The target was a bacterial DUF2835 domain-containing protein: MLTMIRFEFGLHISSLEYLPYYRGEVRNVLARCADGRKVQFPATLLQPFVTSAGIRGSFVLTCDDDGKGAQLQRS

The starting antibody Fv, with VH and VL each numbered sequentially, was: VH: EVQLVQSGAEVKKPGESLKISCKGSGYDFEEYWIGWVRQMPGKGLEWMGIIFTRTGTTRYSPSFQGQVTISADKSITTAYLQWSSLKASDTAMYYCARVWFPPKGEYWGQGTLVTVSS VL: DIVMTQTPLSSPVTLGQPASISCRSSQSLLFAGDVNLLSWLQQRPGQPPRLLIYDASTRASGVPDRFSGSGAGTDFTLKISRVEAEDVGVYYCMQTFETIRTFGGGTKVEIK

Modelled complex:
């Protein structure tokens, strides 16, 4: 039986703030969820959402019980 | 070591279907995009499209939209490029590439020669 | 699409002499006011492309320092300070500003 854990949060990352992720200097993103939980996920999950204005919007991170299989989607 | 190994050369007739493959190894397949590039005989490089292997999300260059299908099967770490009906003008070398930002993490497959002739 | 215009089409060069290749983009490739998202690729005869330069001026791992990239915004240059026999091939600029990348038309470097 597969159980999925769900984290909801906003991101507001300017293009300048994205540069450390682009360069690989910071490999993980720390986000604070609306429910007070904190989640850390690989910065590579941001790549589909990057524009010239950076990354902005509401997102959902899902993963299994072990924190594996992380997927990031815009909500 | 990172490797992208493509399927072998193909000789086809116009109107036939074809699906060529690009198998990645030595890295976390779901963390990277795979792009497909066409090089017609004696010509330069043309970006065809790209897939995010984790979600299957694809984006195509305008001239290739509707002309090919890019897909991936992450369970066997393989990306695909396919045609439903080949044309003689599809004769070309096709490369897959692992895409990263910055590009320092890019790796290229060896190429798959597709020849379409009657 | 971002259009990349590359010149010259062909660059025959005497062994040991410099070569210079120009690339122009239809829009600025400057990201975040800091990094120019342009790469240079080398394709030796019969081989797949190989990354030489990224971010306009950063050499990829294992690339000799006789290769240098420069430029910003819309105008970029690849220089080979002293061309060697192994440098024969076709060179492409490629914008990495957008997820869908585009290439210049290529410049053939050959020994005359």
């Amino acid at each position: 039986m597969l159980t999925m854990i769900r984290f909801e949060f906003g991101l507001h990352i300017s293009s300048l703030e994205y540069l450390p992720y682009y360069r690989g200097e910071v490999r993980n993103v720390l986000a604070r969820c609306a429910d007070g939980r904190k989640v850390q996920f690989p910065a590579t999950l941001l790549q589909p959402f990057v524009t010239s204005a950076g990354i902005r919007g509401s997102f959902v991170l899902t993963c299994d019980d072990d924190g594996k299989g992380a997927q990031l989607q815009r909500s | 070591e990172v490797q992208l190994v493509q399927s072998g050369a193909e000789v086809k007739k116009p109107g036939e279907s074809l699906k060529i493959s690009c198998k990645g190894s030595g890295y976390d397949f779901e963390e990277y995009w795979i792009g497909w590039v066409r090089q017609m005989p004696g010509k330069g490089l043309e970006w065809m499209g790209i897939i995010f292997t984790r979600t299957g999300t694809t984006r195509y260059s305008p001239s290739f939209q509707g002309q090919v299908t890019i897909s991936a099967d992450k369970s066997i770490t393989t990306a695909y490029l396919q045609w439903s009906s080949l044309k003689a003008s599809d004769t070309a070398m096709y490369y897959c590439a692992r895409v990263w930002f910055p590009p320092k993490g890019e790796y290229w497959g060896q190429g798959t020669l597709v020849t379409v002739s009657s | 699409d971002i259009v990349m215009t590359q010149t010259p089409l062909s660059s025959p060069v005497t062994l040991g002499q410099p070569a210079s290749i120009s690339c122009r983009s239809s829009q600025s490739l400057l990201f975040a006011g800091d990094v120019n998202l342009l790469s240079w690729l080398q394709q030796r005869p019969g081989q797949p492309p190989r990354l030489l330069i990224y971010d306009a001026s950063t050499r990829a791992s294992g690339v000799p320092d006789r290769f240098s990239g420069s430029g910003a915004g819309t105008d970029f240059t690849l220089k080979i300070s002293r061309v060697e026999a192994e440098d024969v091939g076709v060179y492409y600029c490629m914008q990495t500003f957008e997820t869908i990348r585009t290439f210049g038309g290529g410049t053939k470097v050959e020994i005359k």

All structures and changes in binding described here were predicted by computer, and none was measured in the lab.

## Design 1: Three charges and a ring

The first design combined VH Glu31Asn, Arg54Ile and Phe101His with VL Asp34Val. VH Glu31 had grazed target Thr44, VH Arg54 lay against target Leu45, and VH Phe101 met target Tyr22 and Gln47. VL Asp34 touched target Leu19 and formed a salt bridge with target Arg23.

Predicted binding was reduced, so the starting sequence remained the working design. The variant could not be placed reliably, leaving no contacts to explain the loss.

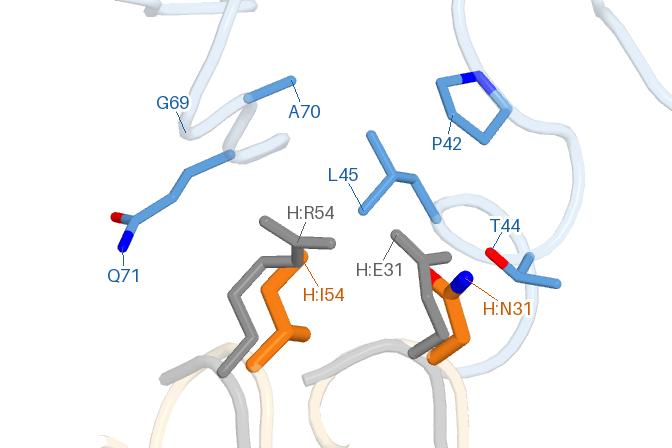
VH Arg54Ile and Glu31Asn are overlaid on the earlier pose near target Thr44 and Leu45, with old side chains gray, new ones orange and target residues blue. Each close-up shows one of several predicted models, with close polar atoms joined by dashes; the discussion ignores those that don't recur across predictions.

## Design 2: An amide and a lysine

Next came VH Asp28Asn and VL Thr99Lys. Neither original residue had lasting contact with the target.

This was expected to be a much stronger binder, and it became the working design. VL Lys99 hydrogen-bonded to the backbone of target Gln47, a residue that VH Trp100 now also touched, while VH Phe101 left target Tyr22. Lysine's long reach toward a backbone carbonyl offered a plausible reason, since VH Asn28 stayed out of contact, but the swaps were not tested separately.

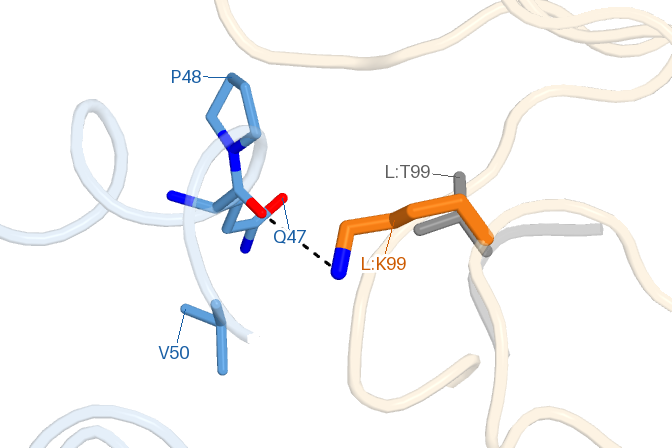
VL Thr99Lys is shown with target Gln47, Pro48 and Val50.

## Design 3: Resizing two phenylalanines

VH Phe101Trp changed a residue that contacted target Gln47, partly through a backbone hydrogen bond. VL Phe31Leu replaced a ring nestled among target Ser15, Tyr18, Leu19, Val50 and Ser52.

The pair ranked lower than the working design. VH Trp101 only brushed target Gln47. VL Leu31 gained a backbone hydrogen bond to target Ser15 but lost target Tyr18, Leu19 and Val50, which probably left that hydrophobic patch poorly covered.

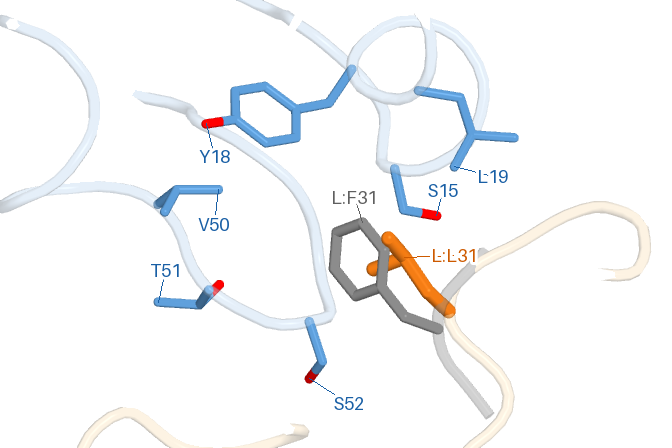
VL Phe31Leu is shown with target Ser15, Tyr18, Leu19 and Ser52.

## Design 4: Redistributing aromatics

VH Arg54Trp and Phe101Thr accompanied VL Phe31Ser and Phe97Gln. VH Arg54 had touched target Leu45 and bonded to the backbone of target Ala70. The three phenylalanines met, respectively, target Gln47, the Tyr18 patch and Ser52.

The predicted effect was strongly negative. No dependable binding arrangement emerged, perhaps because polar side chains could not replace the buried surface of three rings.

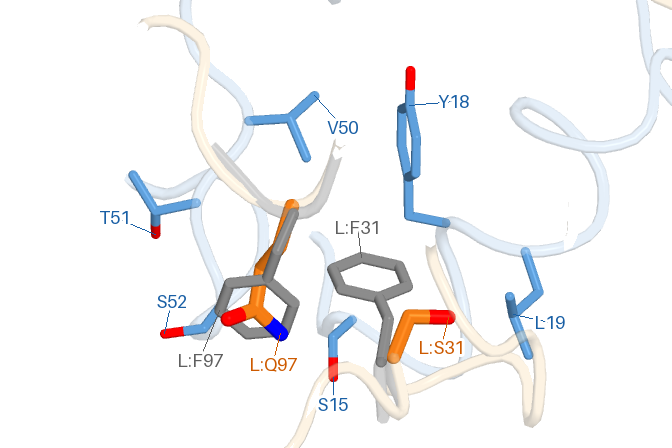
VL Phe31Ser and Phe97Gln are overlaid on the earlier pose near target Tyr18 and Ser52.

## Design 5: Rings and hydrogen bonds

This design carried VH Phe52Leu and Arg59Lys with VL Phe31Trp and Asp55Pro. VH Phe52 had rested on target Pro48, whose backbone bonded to VH Arg59. VL Phe31 covered the target's Tyr18 patch, and VL Asp55 hydrogen-bonded to target Tyr22.

It ranked far lower, and its placement was uncertain. Proline could not reproduce aspartate's hydrogen bond, though any of the swaps might have contributed.

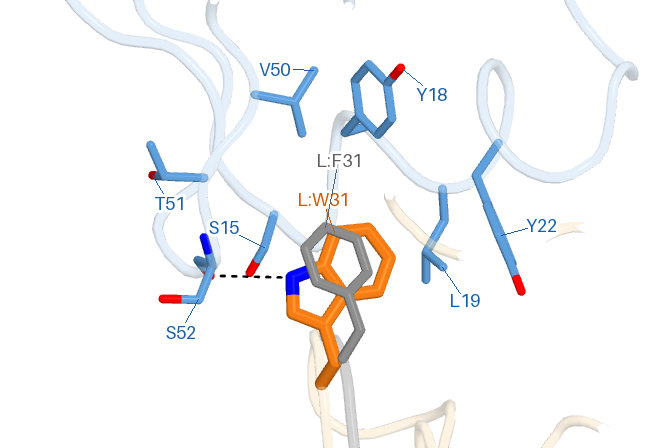
VL Phe31Trp is shown with target Tyr18, Leu19 and Tyr22.

## Design 6: Shifting bulk between positions

VH Trp100Thr replaced a ring touching target Thr44 and Gln47. Alongside it, VL Phe31Thr, Asp34Tyr and Leu37Trp altered contacts with the target's Tyr18 patch, Leu19 and Arg23, and Tyr22, respectively.

Predicted binding was greatly reduced, and the complex could not be modelled with confidence. Removing two rings and adding others elsewhere may have spoiled the fit.

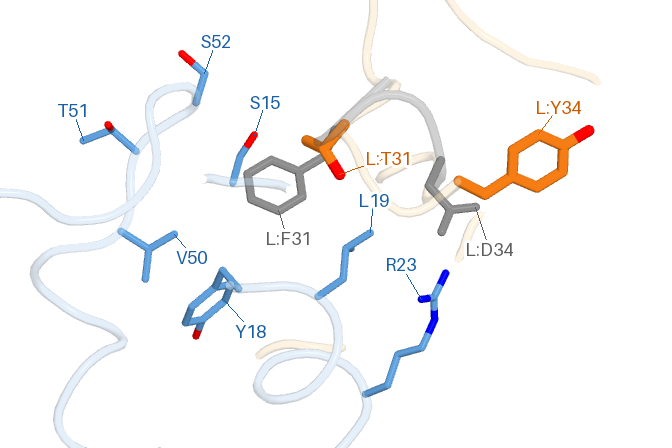
VL Phe31Thr and Asp34Tyr are overlaid on the earlier pose near target Tyr18, Leu19 and Arg23.

## Design 7: Charges at the periphery

VH Lys104Arg and VL Gly33Glu changed two residues without a regular partner on the target.

Together they were expected to hurt. VH Arg104 skimmed target Arg23, and VL Glu33 remained unengaged. Packing was lost between VH Phe101 and target Gln47, and between VL Phe31 and target Val50, suggesting an indirect disturbance of both loops.

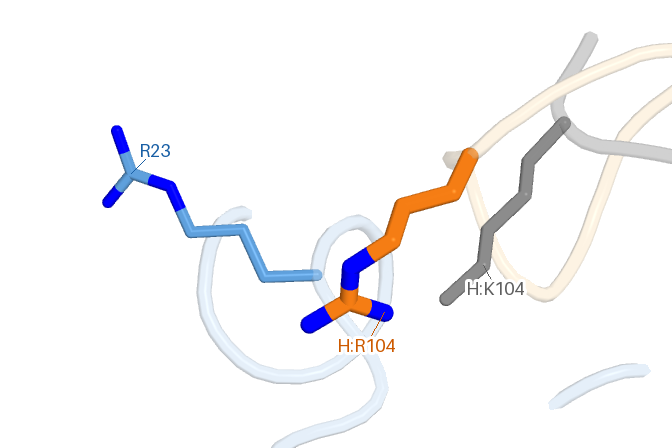
VH Lys104Arg is shown with target Arg23.

## Design 8: Around target Tyr22 and Pro48

Here VH Phe52Trp, Trp100Gln and Pro102Asn joined VL Asp55Met. VH Phe52 had contacted target Pro48, and VH Trp100 target Thr44 and Gln47. VH Pro102 and VL Asp55 both met target Tyr22.

The result was expected to be a weaker binder. VH Trp52 picked up target Thr44 as VH Gln100 lost it. VH Asn102 bonded to the backbone of target Tyr22, while VL Met55 touched that tyrosine without aspartate's hydrogen bond. The gains, including wider packing by VH Phe101, apparently did not offset the losses.

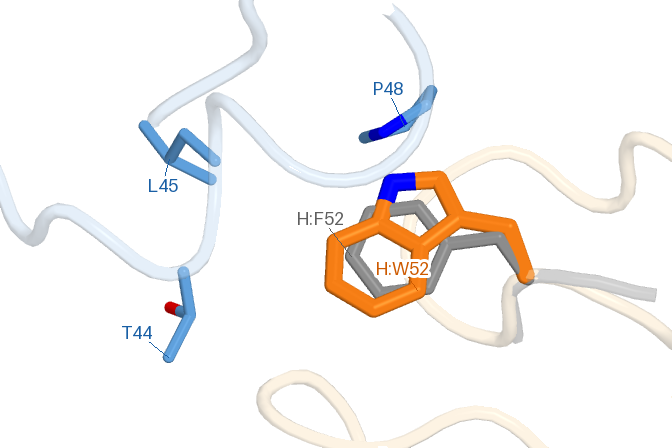
VH Phe52Trp is shown with target Thr44, Leu45 and Pro48.

## Design 9: Hydroxyls and small side chains

VH Phe52Tyr and Phe101Ala changed the partners of target Pro48 and Gln47. VL Phe31Tyr and Ala32Val changed two residues that both touched target Ser15 and Leu19.

These swaps were expected to hurt badly, and no trustworthy pose was found. Alanine may have left a gap, or the added hydroxyls may have been costly to bury.

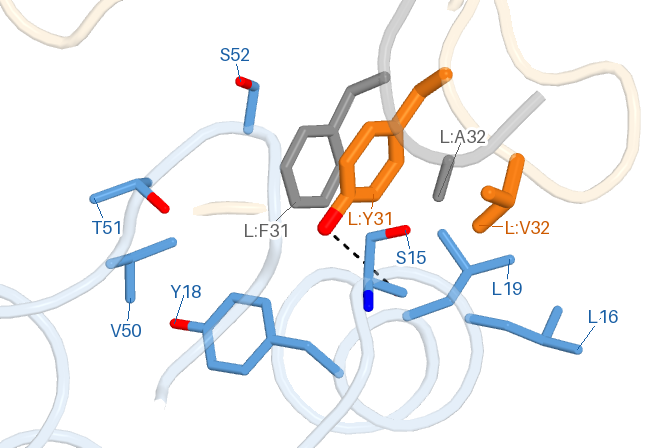
VL Phe31Tyr and Ala32Val are shown with target Ser15, Leu16, Tyr18 and Leu19.

## Design 10: Position 31 in both chains

VH Glu31Asp shortened a residue with no persistent contact, while VL Phe31Leu again removed the ring from the target's Tyr18 patch.

The predicted effect was negative. VH Asp31 merely grazed target Thr44. As in design 3, VL Leu31 kept target Ser15 and Ser52 but gave up Tyr18, Leu19 and Val50, probably without enough compensation from its neighbors.

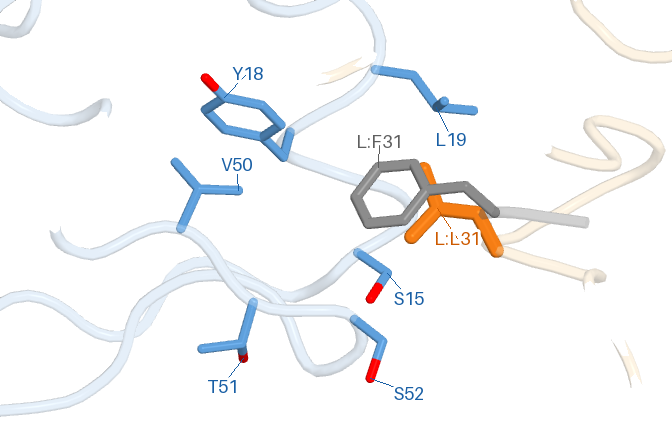
VL Phe31Leu is shown with target Ser15, Tyr18, Val50 and Ser52.

## Design 11: Four aromatic positions

VH Phe101Trp and VL Phe31Leu returned, now with VH Tyr32Phe and VL Phe97Leu. The first two positions had contacted target Gln47 and the Tyr18 patch. VH Tyr32 had no stable partner, and VL Phe97 touched target Ser52.

Predicted binding was improved, making this the working design. VH Trp101 now spread across target Tyr18, Val50, Thr51 and Ser52, keeping the backbone bond to target Gln47. Both new VL leucines touched target Ser52, and VL Asp34 lost its salt bridge.

Comparison with design 3 showed that one or both added swaps mattered. Plausibly, the smaller VL Leu97 made room for the tryptophan to cover surface vacated by VL Phe31.

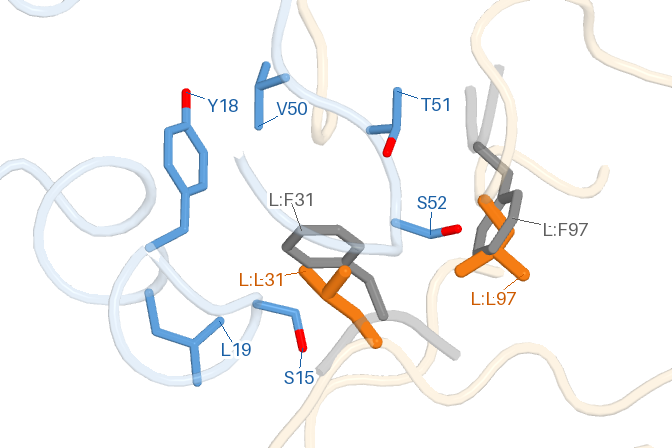
VL Phe31Leu and Phe97Leu are shown with target Ser15, Tyr18 and Ser52.

## Design 12: Trading rings and leucines

VH Trp100Leu replaced the ring against target Thr44 and Gln47. VL Leu31Phe reverted a residue that touched target Ser15 and Ser52.

This ranked lower than the new working design. VL Phe31 regained target Tyr18 and Leu19, and the salt bridge to target Arg23 returned. However, the backbone bond to target Ser15 disappeared, and the shorter VH Leu100 missed target Thr44. Either loss could have mattered.

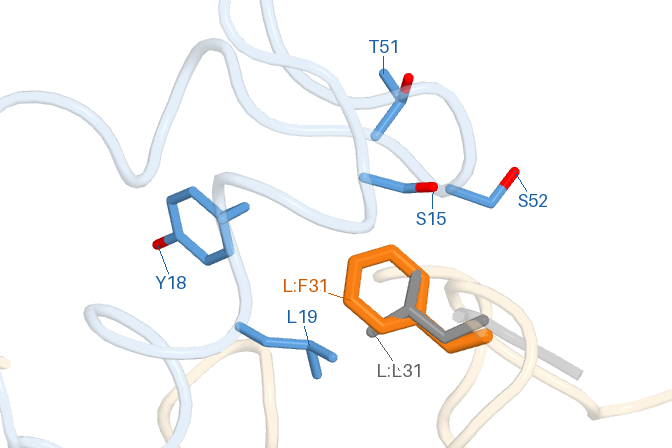
VL Leu31Phe is shown with target Ser15, Tyr18 and Leu19.

## Design 13: One larger, one smaller

VH Thr55Phe enlarged a residue that just reached target Pro48. VL Leu31Val shortened the partner of target Ser15 and Ser52.

The design was expected to be a much weaker binder. VH Phe55 met target Leu45, Pro48, Gln71 and Leu72, but VL Val31 lost target Ser15, VH Trp101 lost target Tyr18, and VL Ala32 lost target Leu19. Loosening along that helix likely outweighed the new packing.

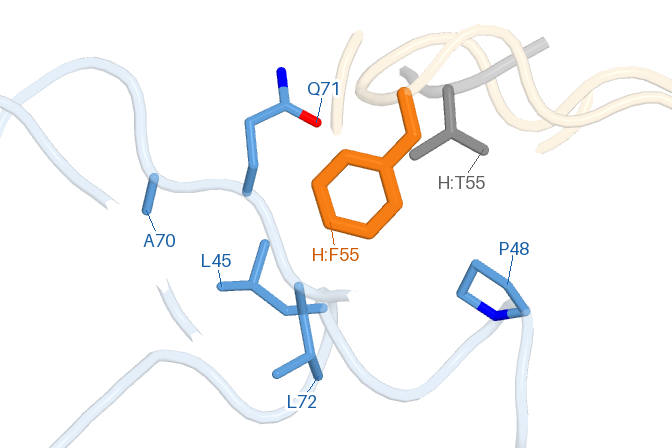
VH Thr55Phe is shown with target Leu45, Pro48, Gln71 and Leu72.

## Design 14: Side-chain length and branching

VH Lys104Ser came with VL Leu31Phe, Asp34Glu and Leu97Ile. VH Lys104 had brushed target Tyr22, and VL Asp34 was by now unpaired. Both VL leucines touched target Ser52, with VL Leu31 also bonding to target Ser15.

Predicted binding was sharply reduced. VL Glu34 formed a salt bridge with target Arg23 and VL Phe31 recovered target Tyr18 and Leu19, but VL Ile97 and VH Ser104 were disengaged. Several VH contacts with target Gln47 and Pro48 also vanished, suggesting that this region mattered more than the salt bridge.

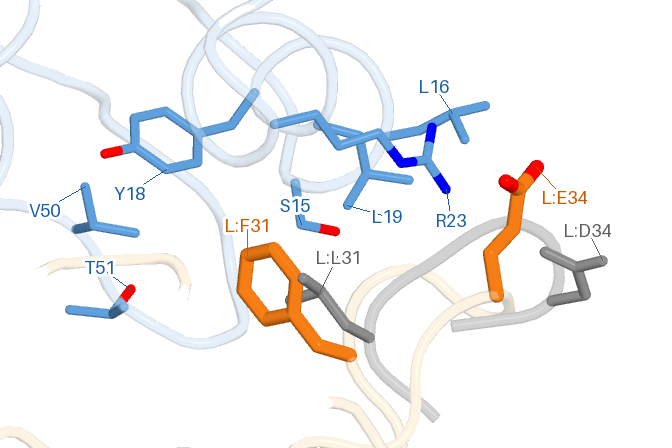
VL Leu31Phe and Asp34Glu are shown with target Leu16, Tyr18, Leu19 and Arg23.

## Design 15: The CDR3 loops

VH Pro102Leu changed a residue lying against target Tyr18 and Tyr22, and VL Leu97Arg changed one beside target Ser52.

The pair ranked far lower, with no reliable placement. Losing proline's rigidity or crowding a charge into the interface might have been responsible.

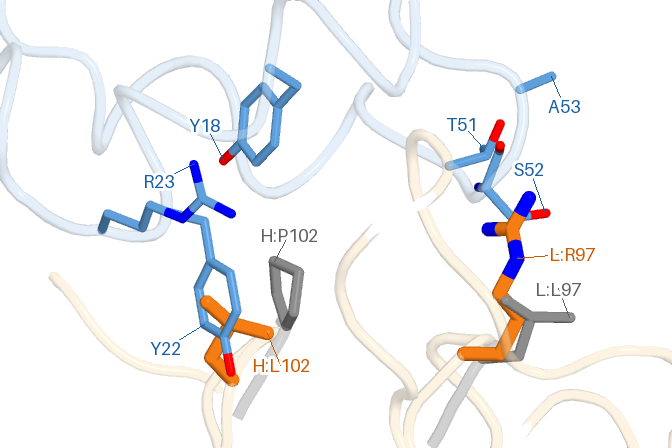
VH Pro102Leu and VL Leu97Arg are overlaid on the earlier pose near target Tyr18, Tyr22 and Ser52.

## What the predictions favored

Design 11 was best overall and ranked far higher than the start, with a moderately confident predicted interface. It carried VH Asp28Asn, Tyr32Phe and Phe101Trp, plus VL Phe31Leu, Phe97Leu and Thr99Lys.

Its sequence was: VH: EVQLVQSGAEVKKPGESLKISCKGSGYNFEEFWIGWVRQMPGKGLEWMGIIFTRTGTTRYSPSFQGQVTISADKSITTAYLQWSSLKASDTAMYYCARVWWPPKGEYWGQGTLVTVSS VL: DIVMTQTPLSSPVTLGQPASISCRSSQSLLLAGDVNLLSWLQQRPGQPPRLLIYDASTRASGVPDRFSGSGAGTDFTLKISRVEAEDVGVYYCMQTLEKIRTFGGGTKVEIK

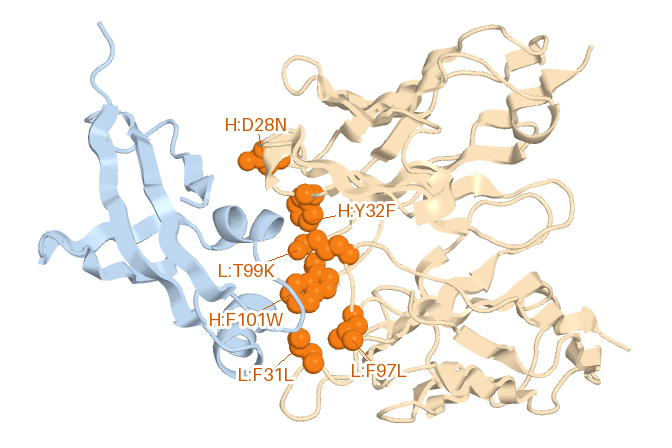
The final complex is shown with the target pale blue, the binder pale orange and side chains that differ from the start as orange spheres.

The predictions favored aromatic side chains at VH 33, 52 and 100 around target Gln47 and Pro48. They also favored long hydrogen-bond donors reaching the target's backbone, at VH Arg54, VH Arg59 and VL Lys99. Target Tyr18 and Val50 were best served by VH Trp101 in combination with leucines at VL 31 and 97, while VH Pro102 and VL Asp55 held target Tyr22.

They disfavored replacing several interface rings with small or polar residues, and gaining peripheral packing or a salt bridge to target Arg23 at the expense of central contacts. Because every design changed several residues, these preferences applied to combinations: a large ring was favored where its neighbors appeared to leave it room.